# Reshaping a minibinder for the UPF0122 protein DEO95_12115

The target is the UPF0122 protein DEO95_12115 from Eubacteriales.

Target sequence: MSKNFQVSELLDYYGALLTDKQRETVEFYYNDDLSLGEIAENTGISRQGVRDSIKRSEAVLFEAEEKLGLLQKSKELQERLDTIRKYIDVIDNLNIRRYRSNDINESIKIILAELEKLKEM

Starting minibinder: PEFAFAFALRRIVPFLSRSEKRAIIRYLYALYKGSGGDDDDEELVEAALDSDDDDDFLDVVVMLLRRIQAVAERQQ

A model of the two together, with the target as the first chain:
Amino acid sequence: MSKNFQVSELLDYYGALLTDKQRETVEFYYNDDLSLGEIAENTGISRQGVRDSIKRSEAVLFEAEEKLGLLQKSKELQERLDTIRKYIDVIDNLNIRRYRSNDINESIKIILAELEKLKEM
Amino acid sequence: PEFAFAFALRRIVPFLSRSEKRAIIRYLYALYKGSGGDDDDEELVEAALDSDDDDDFLDVVVMLLRRIQAVAERQQ
């Protein structure tokens, strides 16, 4: 069974749709990188039961993302913020090399601080 | 766990359209009813669908998640 790196991120958005036991099992597998056998030992259910639980939980998470697209929306937002940061860096470098305006430098500092606040939210 | 979802969702709420917020509420309410939940909250859900207040949106989302989880845990 291959791991999908998106599942850890989907848990941030949709983990509440899983029961506590389902979420625990998926977190063991994806966040803690435990094998199916190790999870079976930790949870007291069979290895096949663990596999079935993970598969059902994945279906819930991917269906929610298919319907709601919250992870995709978050990734699109992050891409736009990264692009804005990139072009602020271009303006900063231009100012350093050519104009050396203190007013531009102060505006850049404010924009960068606001971008960091959005990333930390 | 409903607080973790609300925390993650809060990050993107300012960038969600009205239609996207309505889709989230509708999806969660349908999931609640499909899992064996009651129909008692239809008016509360409709009020949240009509509201422009992000706090009203988040309150209903947290409420629906709690009810979905409660139904799922009773069936364990």

All structures and binding changes here are computed predictions, and none has been checked by measurement.

## Helix 1 and the end of helix 4

The first variant changes the binder's Leu9 to Tyr and Gln76 to Glu, and predicted binding improves. Leu9 touches only the target's Leu70; tyrosine also packs against Tyr13 and hydrogen-bonds to its backbone, a plausible source of the gain. Glu76 keeps the contact with the target's Thr19. Both replacements enter the template, the best design so far.

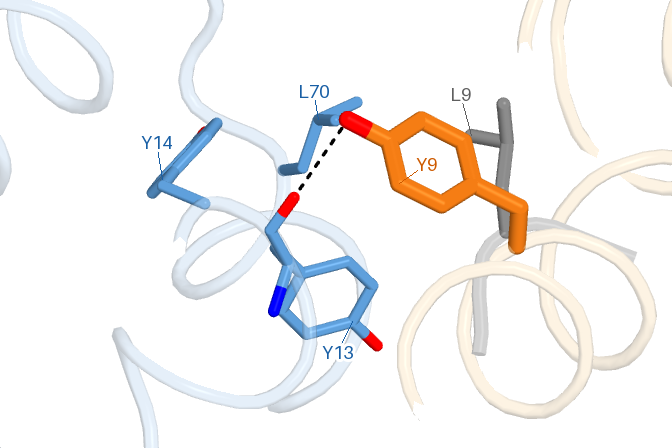
Leu9 to Tyr near the target's Tyr13 and Leu70, with the old side chain gray, the new one orange and target residues blue. Here and below, any dashes link polar atoms that lie close in one sampled model; only those that persist from model to model count as bonds in the text.

Tyr9 to Phe, Ile12 to Val, Tyr27 to Leu and Ile68 to Phe give a far worse predicted binder. The original residues touch the target's Tyr13, Leu17 and the stretch from Ala64 to Ser74. The variant has no reliable pose, so its contacts cannot single out a cause.

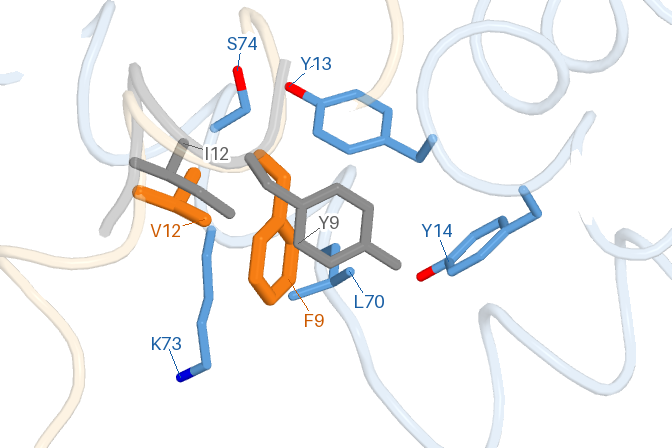
Ile12 to Val and Tyr9 to Phe near the target's Tyr13, Leu70 and Ser74.

Changing Ile12 to Leu and Ala72 to Leu increases predicted affinity. Leu12 retains the contacts with the target's Tyr13, Leu70 and Ser74 and adds Lys73. Where Ala72 only grazes the target's Thr19, leucine reaches Leu17 and Leu18, probably burying more hydrophobic surface. Both replacements are carried forward.

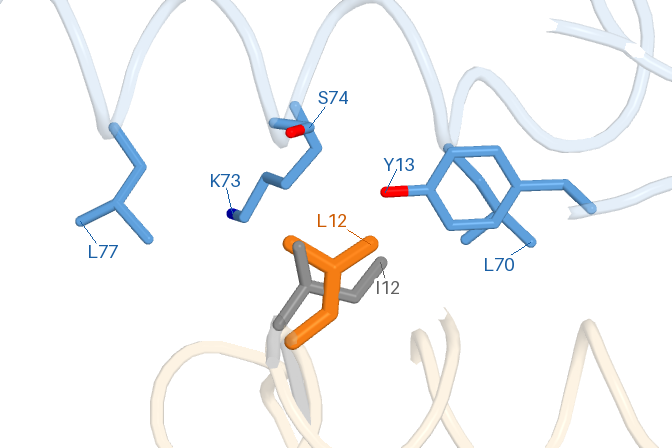
Ile12 to Leu near the target's Tyr13, Leu70, Lys73 and Ser74.

## Helix 2 and the flanking contacts

Pro14 to Phe, Tyr27 to Phe, Gln69 to Leu and Glu73 to Asn are expected to weaken the complex greatly. In the template, Gln69 rests on the target's Ala16 and Glu73 hydrogen-bonds to the backbone of Asp20. The variant cannot be placed confidently, leaving the loss unexplained.

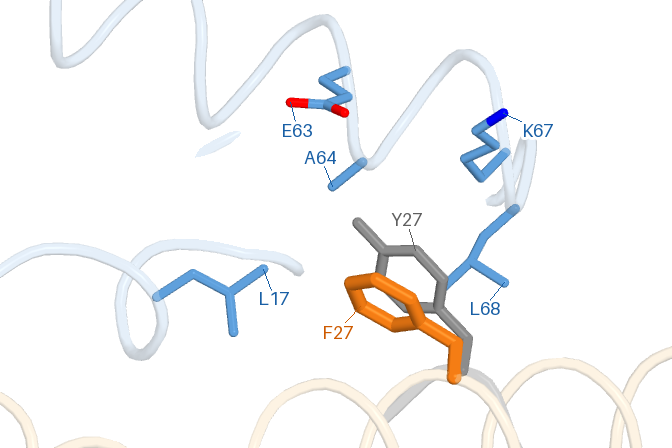
Tyr27 to Phe, with the variant laid onto the template's pose, near the target's Ala64, Lys67 and Leu68.

With Ala8 to Pro, Tyr27 to His, Leu44 to Ala and Glu76 to Gln, predicted binding deteriorates sharply. Pro8 loses the target's Asp12, the smaller His27 loses Ala64, and Gln76 loses Lys21. Proline may also distort helix 1, while trimming Leu44, which makes no lasting target contact, could loosen the binder's fold.

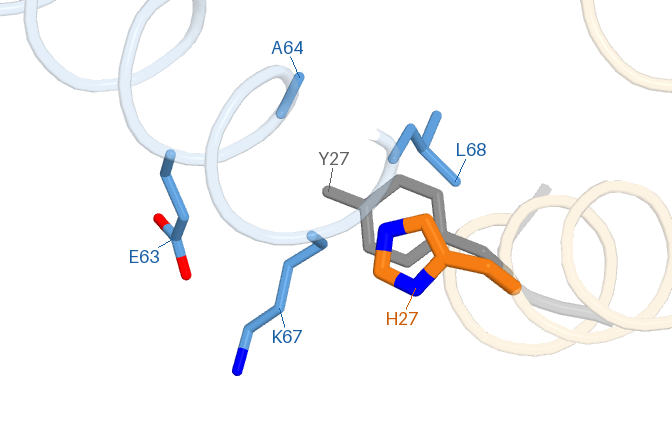
Tyr27 to His near the target's Ala64, Lys67 and Leu68.

Tyr27 to Phe with Leu28 to Val yields a much poorer binder in the prediction. Phe27 keeps tyrosine's packing against the target's Ala64, Lys67 and Leu68, and Val28 gives up only a faint touch on Leu17. These contacts hardly explain the drop, though valine's low helix propensity might contribute.

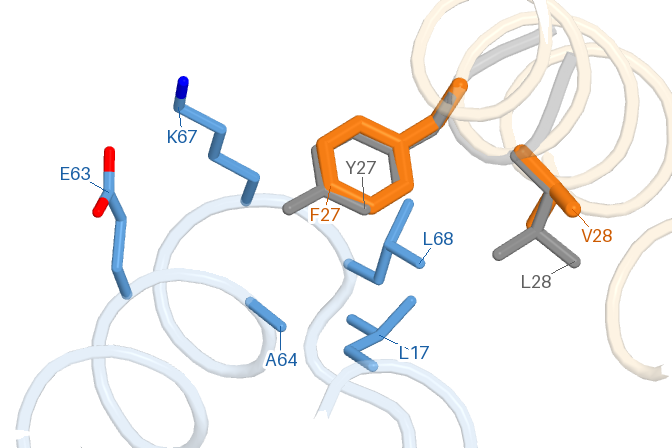
Tyr27 to Phe and Leu28 to Val near the target's Leu17, Ala64 and Leu68.

Replacing Pro1 with Ser, Ala23 with Arg, Leu31 with Lys and Glu73 with Arg raises predicted affinity. Glu73 sits close to the like-charged Asp20 of the target; arginine forms a salt bridge with it instead, despite the target's Arg23 nearby. Lys31 trades packing on the target's Leu17 for a salt bridge to Glu63, which Tyr27 now hydrogen-bonds to as well. The binder's Arg23 packs against the target's Leu68, and Ser1 has no steady contact. Better charge matching is a likely explanation, and all four replacements join the template.

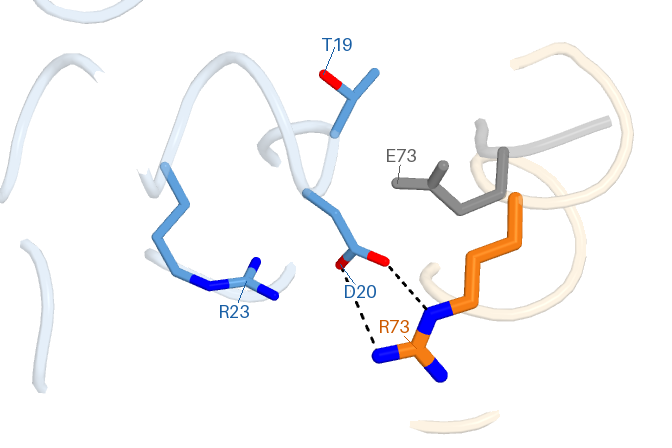
Glu73 to Arg near the target's Thr19, Asp20 and Arg23.

## The target's Tyr13 and the Leu17 to Lys21 segment

Tyr9 to Phe, Phe15 to Met, Lys31 to Arg and Glu76 to His should weaken the complex, according to the model. Without its hydroxyl, Phe9 loses both the hydrogen bond and the packing with the target's Tyr13. His76 gives up glutamate's hydrogen bonds to the target's Thr19 and Lys21 backbone. Met15 still touches the target's Leu77 and Arg31 still pairs with Glu63, so positions 9 and 76 look the likelier causes.

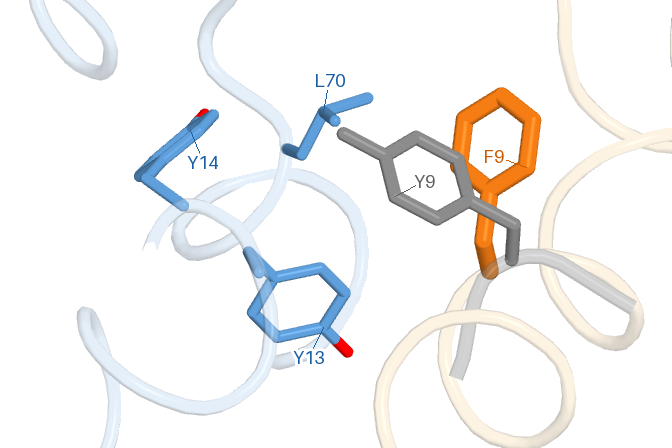
Tyr9 to Phe near the target's Tyr13 and Leu70.

For Phe5 to Tyr, Leu16 to Trp, Arg73 to Lys and Glu76 to Phe, modelled binding falls below the template's. Tyr5 adds a hydrogen bond to the backbone of the target's Ala16, Trp16 reaches Leu70, and Lys73 preserves the salt bridge to Asp20. Phe76, however, cannot make glutamate's hydrogen bonds to the target's Thr19 and Lys21, which may outweigh those additions.

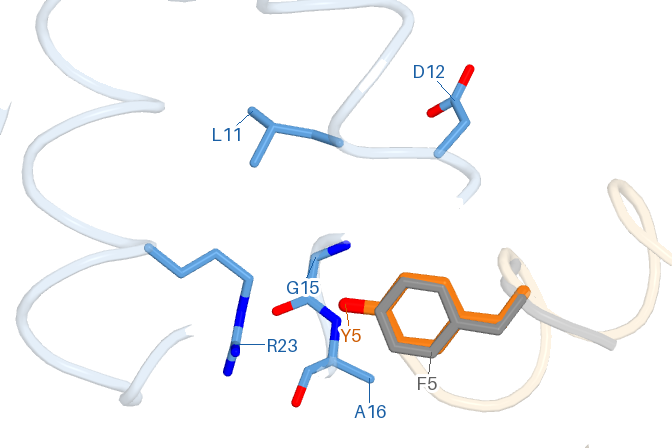
Phe5 to Tyr near the target's Asp12, Gly15 and Ala16.

Leu16 to Val and Leu72 to Ala make a worse predicted binder. Val16 nearly loses contact with the target's Lys73, and Ala72 keeps Thr19 but no longer reaches Leu17 or Leu18. Both side chains seem too short, although their effects cannot be separated.

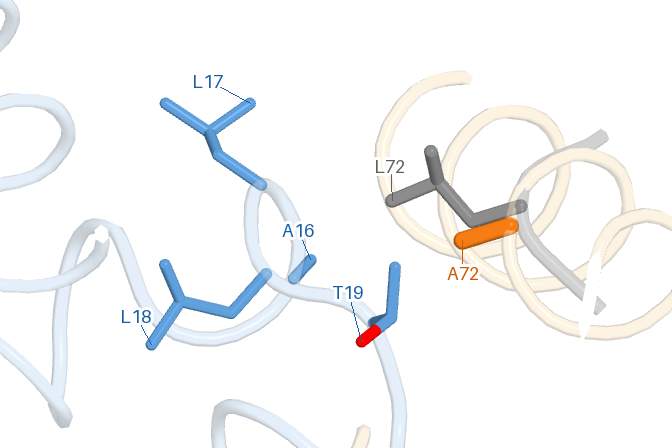
Leu72 to Ala near the target's Leu17, Leu18 and Thr19.

## Along helix 1 and across to position 27

Changing Phe5 to Met and Tyr27 to Phe leaves predicted affinity about the same. Methionine covers the target's Asp12, Gly15 and Ala16 just as phenylalanine does. Phe27 loses the hydrogen bond and packing with the target's Glu63 but holds Ala64, Lys67 and Leu68. The hydroxyl thus looks dispensable here, which casts suspicion on Leu28 to Val in the earlier pairing, although the template has since changed.

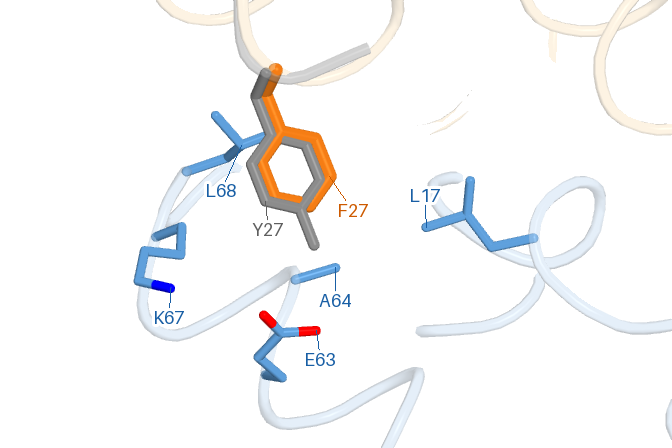
Tyr27 to Phe near the target's Glu63, Ala64, Lys67 and Leu68.

Phe7 to Ala, Ala8 to Phe, Leu12 to Val and Phe15 to Val are expected to leave the complex essentially unchanged. Ala7 and Val15 largely withdraw from the target's Met121 and Leu77, respectively. Val12 swaps the target's Leu70 for Lys73, while Phe8 stays against Asp12 and Tyr13. Either the lost contacts matter little or the larger Phe8 compensates.

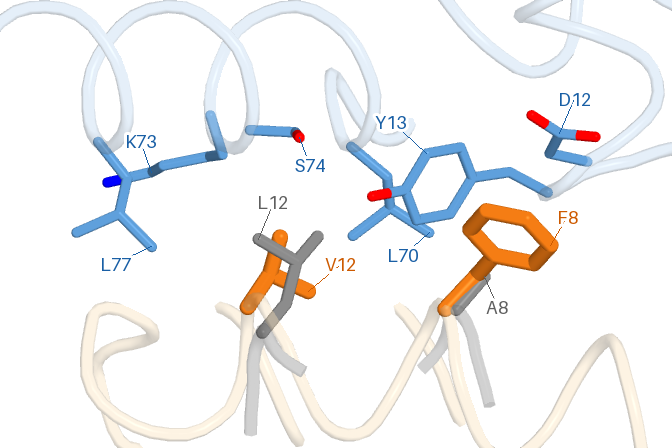
Leu12 to Val and Ala8 to Phe near the target's Asp12, Tyr13 and Leu70.

With Phe3 to Glu and Phe5 to Met, predicted binding holds steady. Neither residue at position 3 has a lasting target contact, which probably explains why a charge is tolerated. Met5 again covers the same patch as phenylalanine.

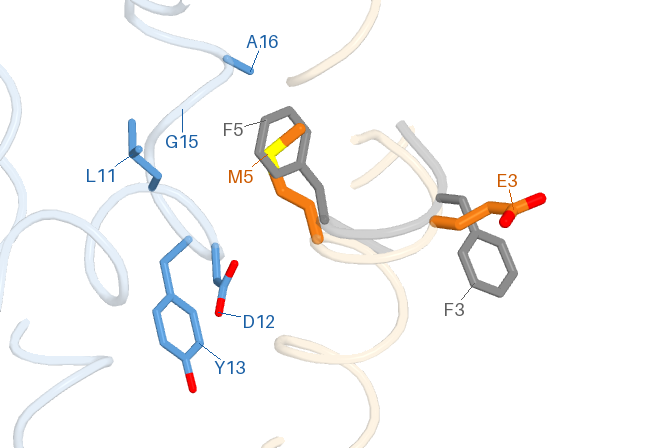
Phe5 to Met and Phe3 to Glu near the target's Asp12, Gly15 and Ala16.

Ala4 to Gly with Phe5 to Met brings no clear change in computed binding. Alanine and glycine both just brush the target's Asp12, and Met5 preserves its packing, suggesting that this shallow site needs no aromatic ring.

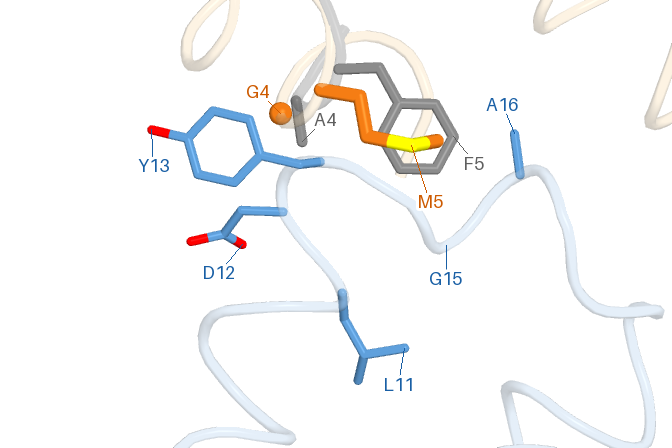
Phe5 to Met and Ala4 to Gly near the target's Asp12, Gly15 and Ala16.

## Position 11 and the target's C-terminus

Replacing Ala4 with Thr and Arg11 with Glu makes little difference to predicted affinity. Thr4 remains at the fringe. Glu11 loses arginine's hydrogen bonds to the target's Ser74 and Met121 backbone, yet still packs against Met121. Those bonds apparently add little, perhaps because water competes for them.

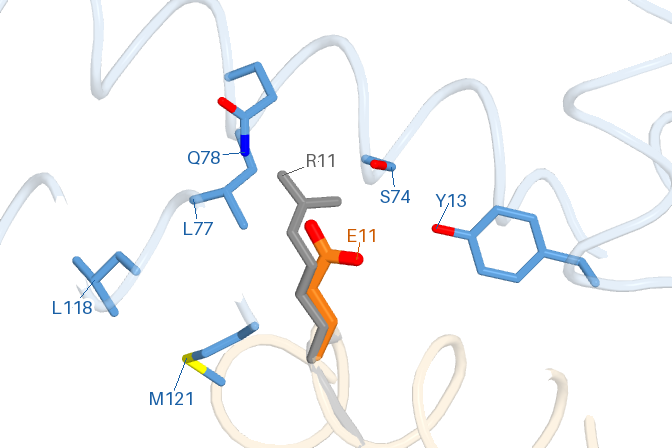
Arg11 to Glu near the target's Ser74 and Met121.

Arg11 to Ser and Tyr27 to Arg are predicted to weaken the complex severely. Ser11 drops the same hydrogen bonds as Glu11, so position 27 is the stronger suspect. Arg27 loses the target's Glu63 and Ala64, and the salt bridge from the binder's Lys31 to Glu63 disappears. A flexible cation is probably a poor substitute for a ring beside the target's Lys67 and Leu68.

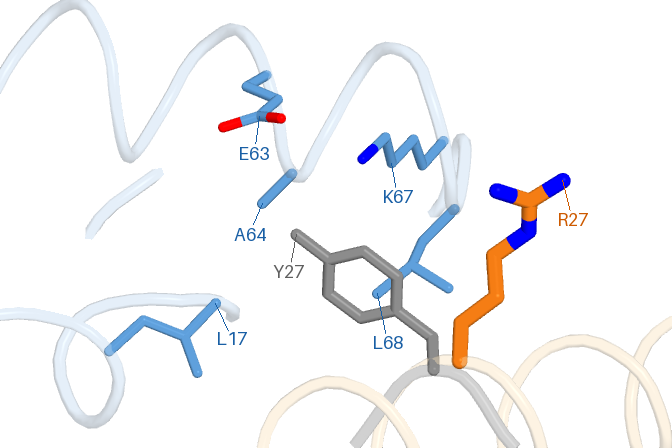
Tyr27 to Arg near the target's Glu63, Ala64, Lys67 and Leu68.

For Phe7 to Ile and Arg11 to Glu, modelled binding stays level with the template. Ile7 lets go of the target's Met121, and Glu11 again keeps its packing there without the hydrogen bonds. The target's C-terminus appears to contribute little.

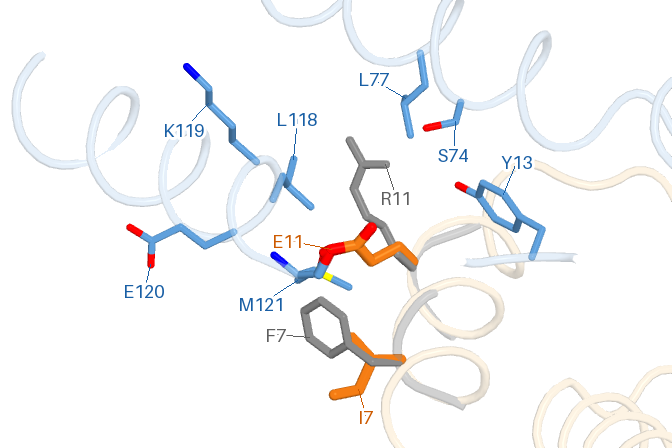
Arg11 to Glu and Phe7 to Ile near the target's Ser74 and Met121.

## What this target wants from a binder

The best design is the template carrying Ser1, Tyr9, Leu12, Arg23, Lys31, Leu72, Arg73 and Glu76. It has a confidently modelled interface and is predicted to bind far better than the starting minibinder.

Final sequence: SEFAFAFAYRRLVPFLSRSEKRRIIRYLYAKYKGSGGDDDDEELVEAALDSDDDDDFLDVVVMLLRRIQAVLRRQE

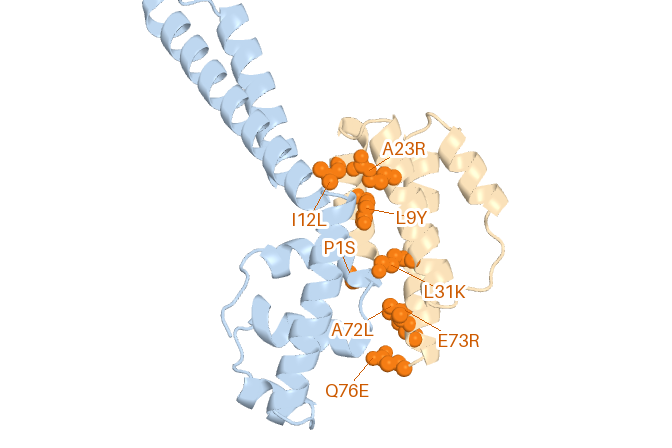
The final complex, with the target pale blue, the binder pale orange and side chains that differ from the start as orange spheres.

Because replacements came in groups, each preference is an inference. The predictions favor tyrosine at binder position 9, against the target's Tyr13 and Leu70, and a six-membered aromatic ring at 27, against Ala64, Lys67 and Leu68. Leucine suits position 72, covering the target's Leu17 and Leu18, and position 16, beside Lys73. Positions 5 and 12 take hydrophobic side chains with some latitude.

Around this packing, the predictions favor positive residues at binder positions 31 and 73, facing the target's Glu63 and Asp20, and glutamate at 76, hydrogen-bonding to Thr19 and Lys21. Binder positions 3, 4, 7 and 11 look forgiving. They argue against proline at 8, shorter side chains at 16, 28 or 72, and leucine, histidine or arginine at 27.